Interviewer: This site on the small metal-binding protein mixes acidic and basic side chains beside a small hydrophobic patch. How does an antibody Fv accommodate both?

The target is: MKRFDSGTLIPGSTWHAQAETEAEVVRRAVENMKNLNGETEVRPDMIERIKERIFDVDDGAKTRH

The starting Fv is: VH: EVQLVQSGAEVKKPGSSVKVSCKASGGTFSSGDTSWVRQAPGQGLEWMGGIILYFGTANYAQKFQGRVTITADESTSTAYMELSSLRSEDTAVYYCARKSYDPDLGRLSGPSWGQGTLVTVSS VL: NFMLTQPHSVSESPGKTVTISCTRSSGSINSRPMYWYQQRPGSAPTTVIYRGSERPSGVPDRFSGSIDSSSNSASLTISGLKTEDEADYYCQSADNYENIYVFGGGTKLTVL

The two are predicted to dock like this:
Amino acid sequence: MKRFDSGTLIPGSTWHAQAETEAEVVRRAVENMKNLNGETEVRPDMIERIKERIFDVDDGAKTRH
Amino acid sequence: EVQLVQSGAEVKKPGSSVKVSCKASGGTFSSGDTSWVRQAPGQGLEWMGGIILYFGTANYAQKFQGRVTITADESTSTAYMELSSLRSEDTAVYYCARKSYDPDLGRLSGPSWGQGTLVTVSS
Amino acid sequence: NFMLTQPHSVSESPGKTVTISCTRSSGSINSRPMYWYQQRPGSAPTTVIYRGSERPSGVPDRFSGSIDSSSNSASLTISGLKTEDEADYYCQSADNYENIYVFGGGTKLTVL
Repeated sequence: MKRFDSGTLIPGSTWHAQAETEAEVVRRAVENMKNLNGETEVRPDMIERIKERIFDVDDGAKTRH
Repeated sequence: EVQLVQSGAEVKKPGSSVKVSCKASGGTFSSGDTSWVRQAPGQGLEWMGGIILYFGTANYAQKFQGRVTITADESTSTAYMELSSLRSEDTAVYYCARKSYDPDLGRLSGPSWGQGTLVTVSS
Repeated sequence: NFMLTQPHSVSESPGKTVTISCTRSSGSINSRPMYWYQQRPGSAPTTVIYRGSERPSGVPDRFSGSIDSSSNSASLTISGLKTEDEADYYCQSADNYENIYVFGGGTKLTVL
């Protein structure tokens, strides 16, 4: 599993995206940003910042540490 | 290539404040993020905080929370760090460091580093 | 939060290879990208490795970065050492929850 925590990018934000692949995590994170902002696209620089913040998750990582 | 130029050295008294500027040239300022890092004499690098301009808000190391304010002015391509309630242990060289998006490579690049600003706090 | 631990100093002869370690105390070394900075005396730092193993333009290919997940550490390796490589070297990463950046304590490299 791979995960992105929005708080690492957006100060005070508490949502996350988690999926089997980086590509799916990115897709879910972009959809969350679009929905919250009412926008149709996310800038390429922000997509790269999301990718830098994706990490691998196992049983221990499910408890946020 | 991004170049960062910082404001000049300052001598301050305990209890005062200092505001250091970091002007960026080259690259796209709005797509970057700026960190502030300090280095006391003979010591290592210490992260103070940073700002991602896209959101316009900063985050800070716990040690500096409440004393440091980081801002950016997009119209002048300049980031600022203000440290208040200065003490002698705040004597250090203060650096800005900036990652930017390179549209030709489709990647984040850097960070590039400013030349440093010496702040001396003495009575 | 976590710490990044580096050796205080390393030394090696010109033409040889040196490795500088950087061990993360908690959380996976793979959680966020590792950066390496070189700082010559009296100068600002410069980036020599970003994103764990990538070199910026102008950094010689004798500089390389690697990750060892089993020891939860990163390494900077410098081969073909030159006297110009004498500097302090810092590793840097971030936590995966609050975007807090952490530097290692720094390593003084002496080429003798």

Designer: We can judge by comparing each design with the baseline, the best so far. All structures and outcomes here are computed predictions, not measurements. Numbering is sequential along each chain. HC and LC mark the antibody's heavy and light chains, and unmarked residues are the target's.

Interviewer: Start with phenylalanine in place of HC Ser31, isoleucine in place of HC Leu108 and arginine in place of LC Tyr101. The serine contacts Asp45 and Arg49, the leucine lies against Glu48, Arg49 and Glu52, and the tyrosine grazes Arg53. How is recognition affected?

Designer: Predicted recognition suffers. No reliable binding arrangement emerges, so crowding around the small serine's position is only a guess.

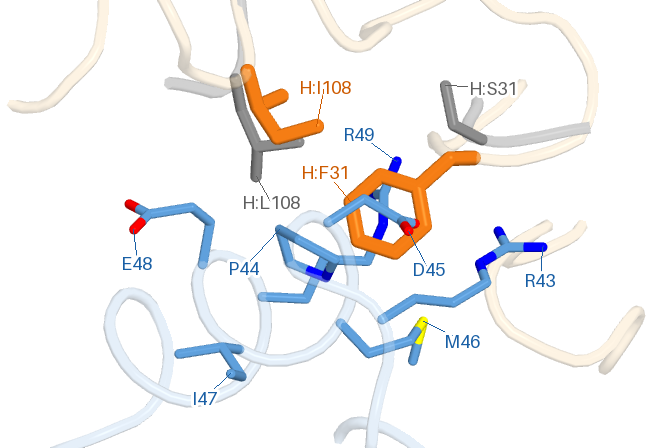
Phenylalanine in place of HC Ser31 and isoleucine in place of HC Leu108, overlaid on the baseline pose near Asp45, Glu48 and Arg49, with old side chains gray, new ones orange and target residues blue. Here and below, any dashes link polar atoms that lie close in one sampled model; a bond that most other predictions lack is treated as absent in the text.

Interviewer: Take phenylalanine in place of HC Tyr54, lysine in place of LC Arg51 and leucine in place of LC Tyr97. The originals respectively meet Arg43 and Met46, brush Glu52, and rest on Arg64. An upgrade?

Designer: No, a predicted downgrade, with the placement uncertain. The lost tyrosine hydroxyl on HC might matter, but no replacement is isolated.

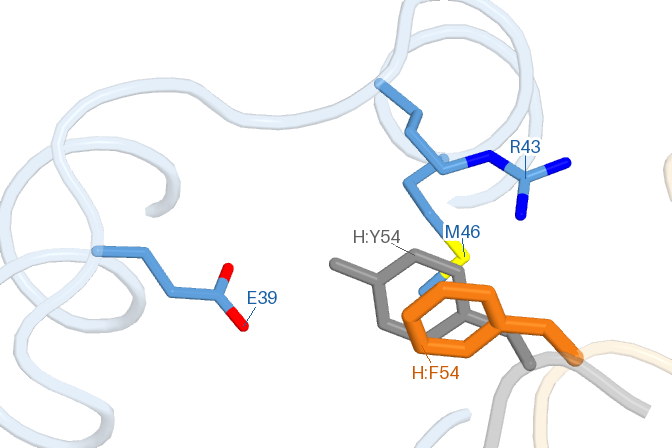
Phenylalanine in place of HC Tyr54, near Glu39, Arg43 and Met46.

Interviewer: What's the verdict on threonine in place of LC Tyr97, which leans on Arg64, and tryptophan in place of LC Asn99, which touches Thr8 and hydrogen-bonds to Arg53?

Designer: Indifferent: no real change in predicted binding, so the baseline stays. Threonine and tryptophan make backbone hydrogen bonds with Thr8 and Gly7 respectively, and tryptophan rests against Thr8. HC Phe55 gains Met33, and HC Asn59 gains Pro11. These gains may offset the lost arginine contacts.

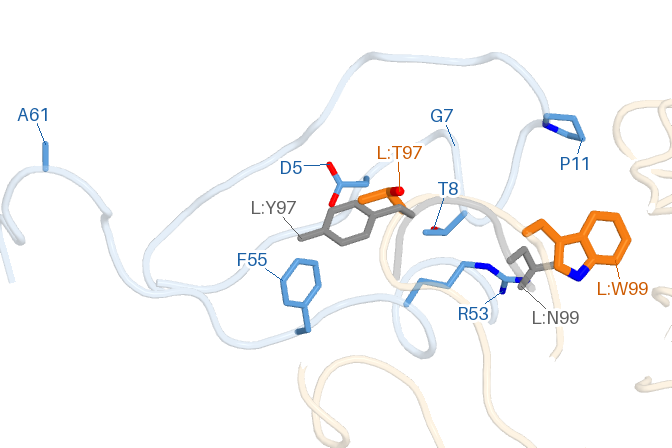
Threonine in place of LC Tyr97 and tryptophan in place of LC Asn99, near Gly7, Thr8 and Arg53.

Interviewer: Consider tryptophan in place of HC Ile52, tyrosine in place of HC Phe55 and alanine in place of HC Leu108. The isoleucine skims Leu9, Arg49 and Arg53, the phenylalanine covers Leu9, Ile10 and Met46, and the leucine lines the Glu48 helix. What happens to recognition?

Designer: It suffers in the model, which cannot settle on a pose. Added bulk and polarity may suit the hydrophobic patch poorly, while alanine offers the helix less surface.

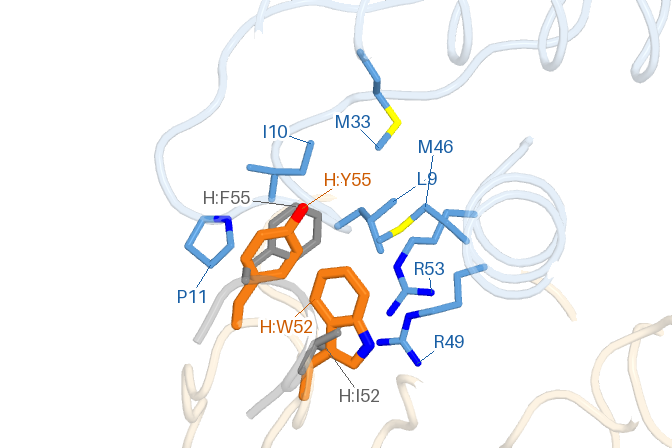
Tyrosine in place of HC Phe55 and tryptophan in place of HC Ile52, near Leu9, Ile10 and Met46.

Interviewer: Is valine in place of HC Tyr101, with tryptophan in place of LC Tyr101, an upgrade? The HC ring sits against Pro44, Asp45 and Glu48, while the LC ring just reaches Arg53.

Designer: No, a computed downgrade, without trustworthy contacts. Valine may be too short to cover what the ring covers, though the tryptophan could also contribute.

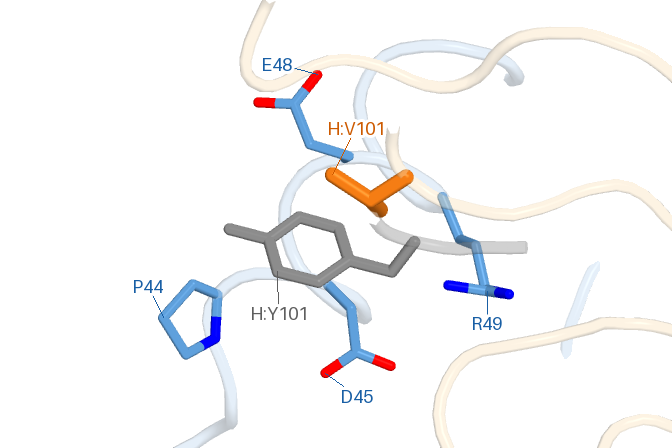
Valine in place of HC Tyr101, near Pro44, Asp45 and Glu48.

Interviewer: Now tyrosine in place of HC Lys99, tryptophan in place of LC Arg32 and threonine in place of LC Asn96. The lysine forms a salt bridge with Glu52, the arginine abuts the similarly charged Arg53, and the asparagine grazes Asp5 and Thr8. The verdict?

Designer: Unfavorable: weaker predicted binding and no dependable pose. Any relief of charge repulsion may be outweighed by added bulk or the lost salt bridge.

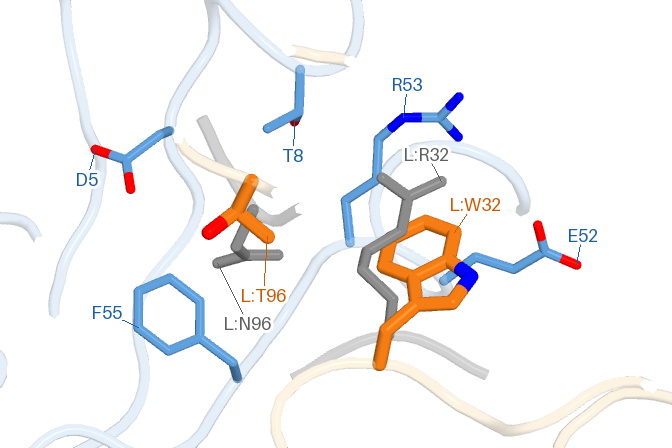
Tryptophan in place of LC Arg32 and threonine in place of LC Asn96, overlaid on the baseline pose near Asp5, Thr8 and Arg53.

Interviewer: Help me understand lysine in place of HC Tyr101, tyrosine in place of HC Leu108 and threonine in place of LC Asp95. Both HC originals contact Glu48 and its neighbors, and the aspartate brushes Thr8.

Designer: Recognition is expected to suffer, and the geometry is unresolved. Lysine might seem suited to the nearby acids, but this helix may depend more on shape than charge.

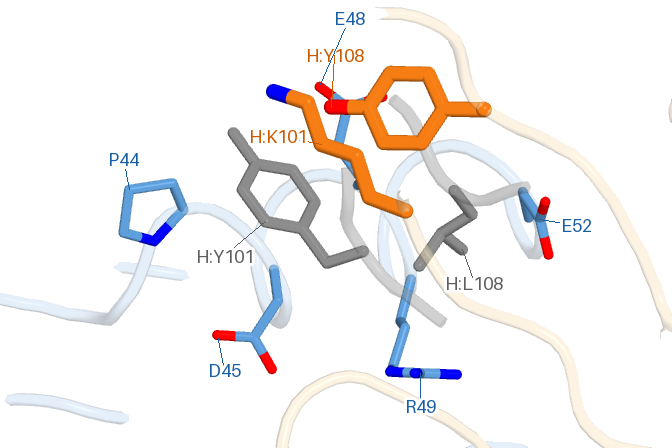
Tyrosine in place of HC Leu108 and lysine in place of HC Tyr101, overlaid on the baseline pose near Asp45, Glu48 and Glu52.

Interviewer: Is aspartate in place of HC Ser100, with serine in place of HC Leu105, an upgrade? Neither original consistently touches the target.

Designer: Yes, a predicted upgrade, and both enter the baseline. The new residues make no steady contact either, so contacts don't explain it. They might influence the shape of their loop, CDR-H3.

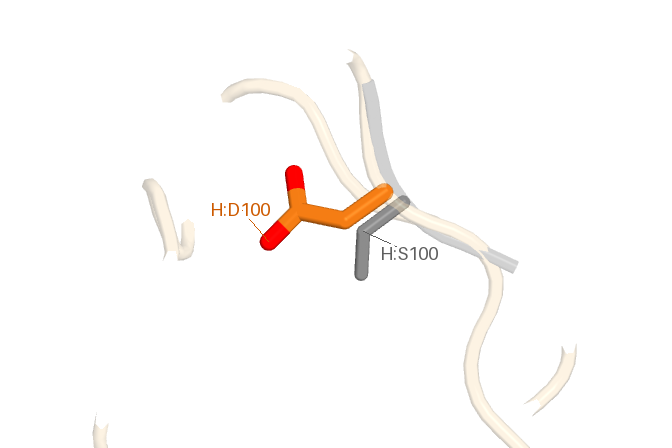
Aspartate in place of HC Ser100, with no target residue near enough to draw.

Interviewer: What's the verdict on arginine in place of HC Ser31, glutamine in place of LC Tyr97 and leucine in place of LC Glu98? The serine engages Asp45 and Arg49, the tyrosine meets Thr8 and Arg64, and the glutamate skims Gly7 and Thr8.

Designer: Probably unfavorable for predicted binding, so the baseline holds. Arginine forms a salt bridge with Asp45 but sits against the positive Arg43. Backbone hydrogen bonds to Arg49, Thr8 and, from HC Ser30, Arg43 disappear, and both LC replacements merely graze Gly7 and Thr8. The new bridge may not repay those losses.

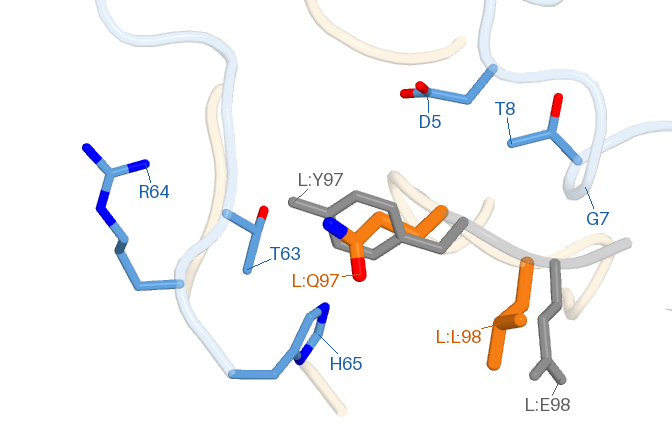
Glutamine in place of LC Tyr97 and leucine in place of LC Glu98, near Gly7, Thr8 and Arg64.

Interviewer: How does recognition respond to glutamine in place of HC Gly32 and tryptophan in place of HC Asp33? The glycine scarcely reaches Arg49, while the aspartate pairs with its charge.

Designer: It suffers greatly in the prediction, with no convincing pose. Removing an acid and adding bulk beside a target arginine are both plausible causes.

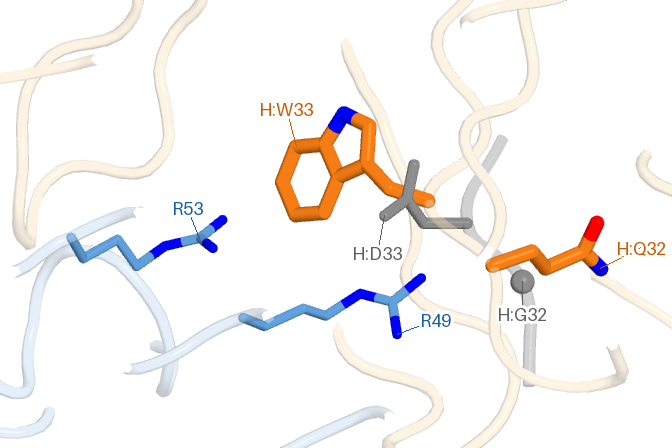
Tryptophan in place of HC Asp33 and glutamine in place of HC Gly32, overlaid on the baseline pose near Arg49 and Arg53.

Interviewer: Take glutamate in place of HC Tyr101, whose ring lies along the Asp45 helix, and tyrosine in place of LC Asn99, which contacts Thr8 and Arg53. An upgrade?

Designer: No, a large predicted downgrade, with no reliable structure. Asp45 and Glu48 may repel glutamate. Designs with valine or lysine there also lose, suggesting the ring itself matters, although each carries other replacements.

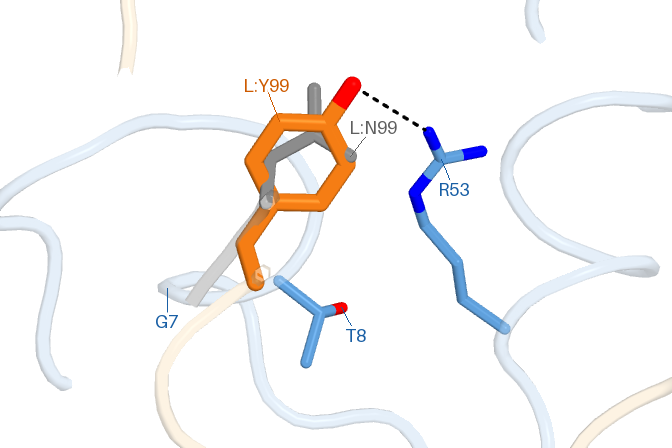
Tyrosine in place of LC Asn99, near Gly7, Thr8 and Arg53.

Interviewer: And the verdict on arginine in place of LC Ser28 and valine in place of LC Met34, both lacking steady target contact?

Designer: Favorable: stronger predicted binding, and both carry forward. Arginine lightly touches Asp56 and Asp58, while valine stays off the target. LC Arg51 settles against Glu52, and LC Arg32 stops pressing on Arg53. Better charge placement or internal packing could be responsible.

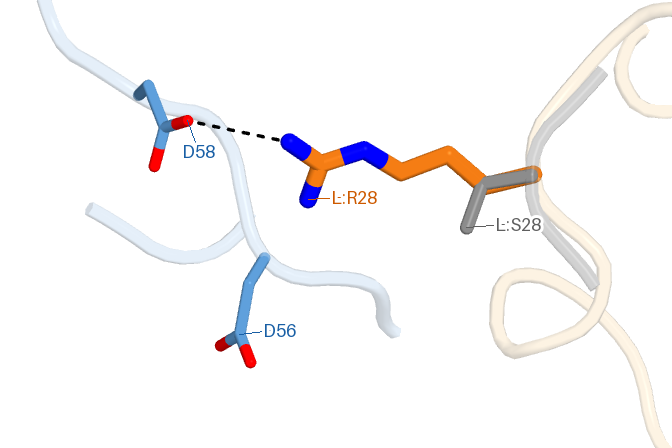
Arginine in place of LC Ser28, near Asp56 and Asp58.

Interviewer: What about recognition with isoleucine in place of HC Thr34, proline in place of HC Leu53 and glutamine in place of LC Arg28? Only the arginine reaches the target, brushing those aspartates.

Designer: Predicted recognition improves, making this the baseline. Glutamine grazes Phe55 and Asp56, and the HC replacements make no steady contact. HC Asp33 switches its salt bridge from Arg49 to Arg53, HC Ser31 gains a hydrogen bond to Asp45, and HC Ser30 trades its backbone hydrogen bond to Arg43 for another kind. HC Lys99 loses its Glu52 bridge. The loops may be repositioned, but no single replacement earns the credit.

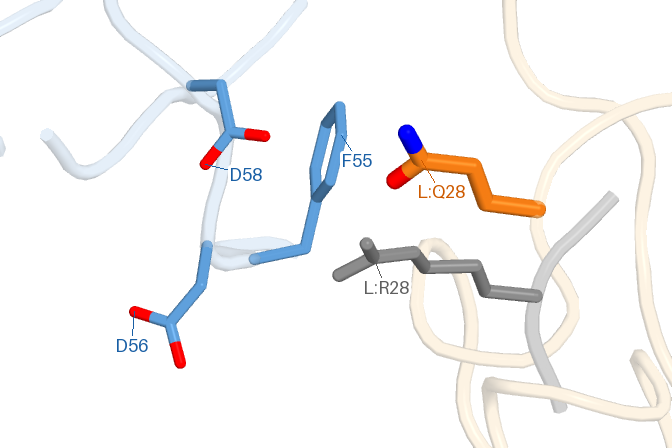
Glutamine in place of LC Arg28, near target Phe55, Asp56 and Asp58.

Interviewer: Is arginine in place of HC Phe55, with asparagine in place of LC Tyr97, an upgrade? The phenylalanine covers Leu9, Ile10, Pro11 and Met46, and the tyrosine contacts Asp5 and Thr8.

Designer: No, a steep computed downgrade, leaving the pose uncertain. I suspect the charge on the hydrophobic patch, since an earlier design tolerates losing LC Tyr97.

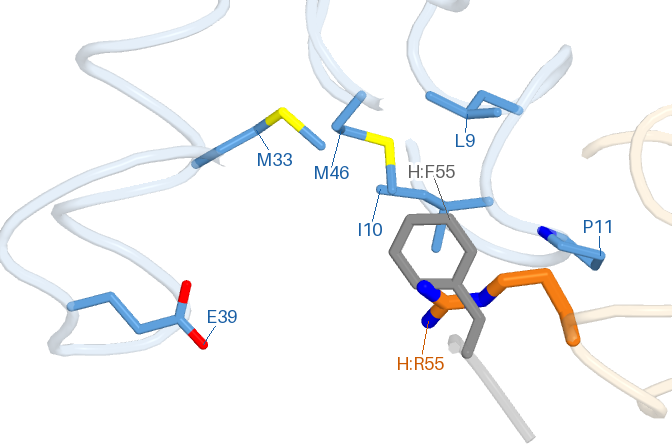
Arginine in place of HC Phe55, near Leu9, Ile10, Pro11 and Met46.

Interviewer: What's the verdict on valine in place of HC Ile52, serine in place of LC Gln28 and alanine in place of LC Pro33? The isoleucine skims Leu9, Met46, Arg49 and Arg53, the glutamine brushes target Phe55 and Asp56, and the proline rests on Glu52.

Designer: Very unfavorable: much weaker predicted binding. Valine only grazes Met46, both LC positions lose contact, and HC Phe55 leaves Pro11. Trimming these side chains together probably loosens the fit.

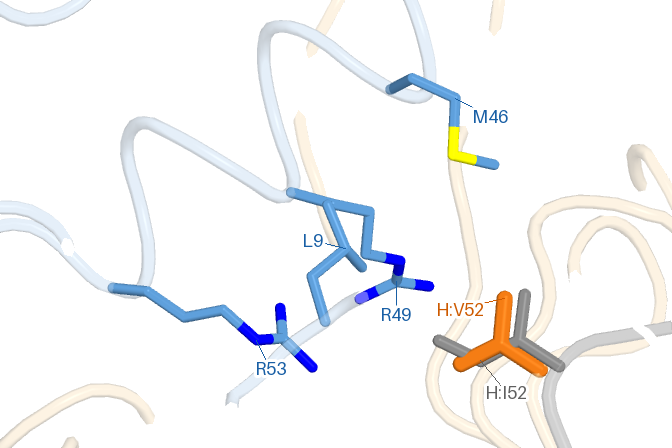
Valine in place of HC Ile52, near Leu9, Met46, Arg49 and Arg53.

Interviewer: Which design comes out best?

Designer: The one carrying HC Ile34, HC Pro53, HC Asp100, HC Ser105, LC Gln28 and LC Val34. It is predicted to be far better than the start, with a confidently modelled interface.

Its sequence is: VH: EVQLVQSGAEVKKPGSSVKVSCKASGGTFSSGDISWVRQAPGQGLEWMGGIIPYFGTANYAQKFQGRVTITADESTSTAYMELSSLRSEDTAVYYCARKDYDPDSGRLSGPSWGQGTLVTVSS VL: NFMLTQPHSVSESPGKTVTISCTRSSGQINSRPVYWYQQRPGSAPTTVIYRGSERPSGVPDRFSGSIDSSSNSASLTISGLKTEDEADYYCQSADNYENIYVFGGGTKLTVL

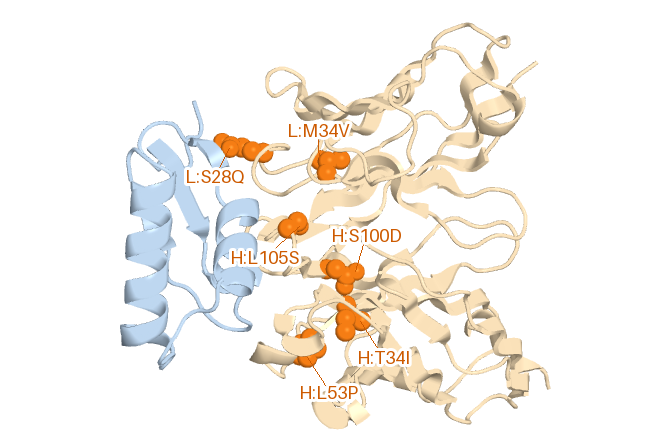
The final complex, with the target pale blue, the binder pale orange and side chains that differ from the start as orange spheres.

Interviewer: So what does this target want?

Designer: The predictions favor a nonpolar ring at HC Phe55 over Leu9, Ile10, Pro11 and Met46, with HC Tyr54 alongside, hydrogen-bonding to Glu39. Along the charged helix they favor an aromatic HC Tyr101, an aliphatic HC Leu108 and a compact LC Pro33. Small polar HC Ser30 and HC Ser31 serve Arg43 and Asp45, while acidic HC Asp33 and the amide of LC Asn99 meet Arg53. LC Tyr97 and LC Asn99 also bond to the backbone at Thr8 and Gly7, with some latitude in side chain.

Designs that put charge on the hydrophobic patch, enlarge the small CDR-H1 residues or trim the packing side chains fare worse, though replacements always come in groups. The predicted gains come from keeping the central contact residues and changing those at the rim or behind them.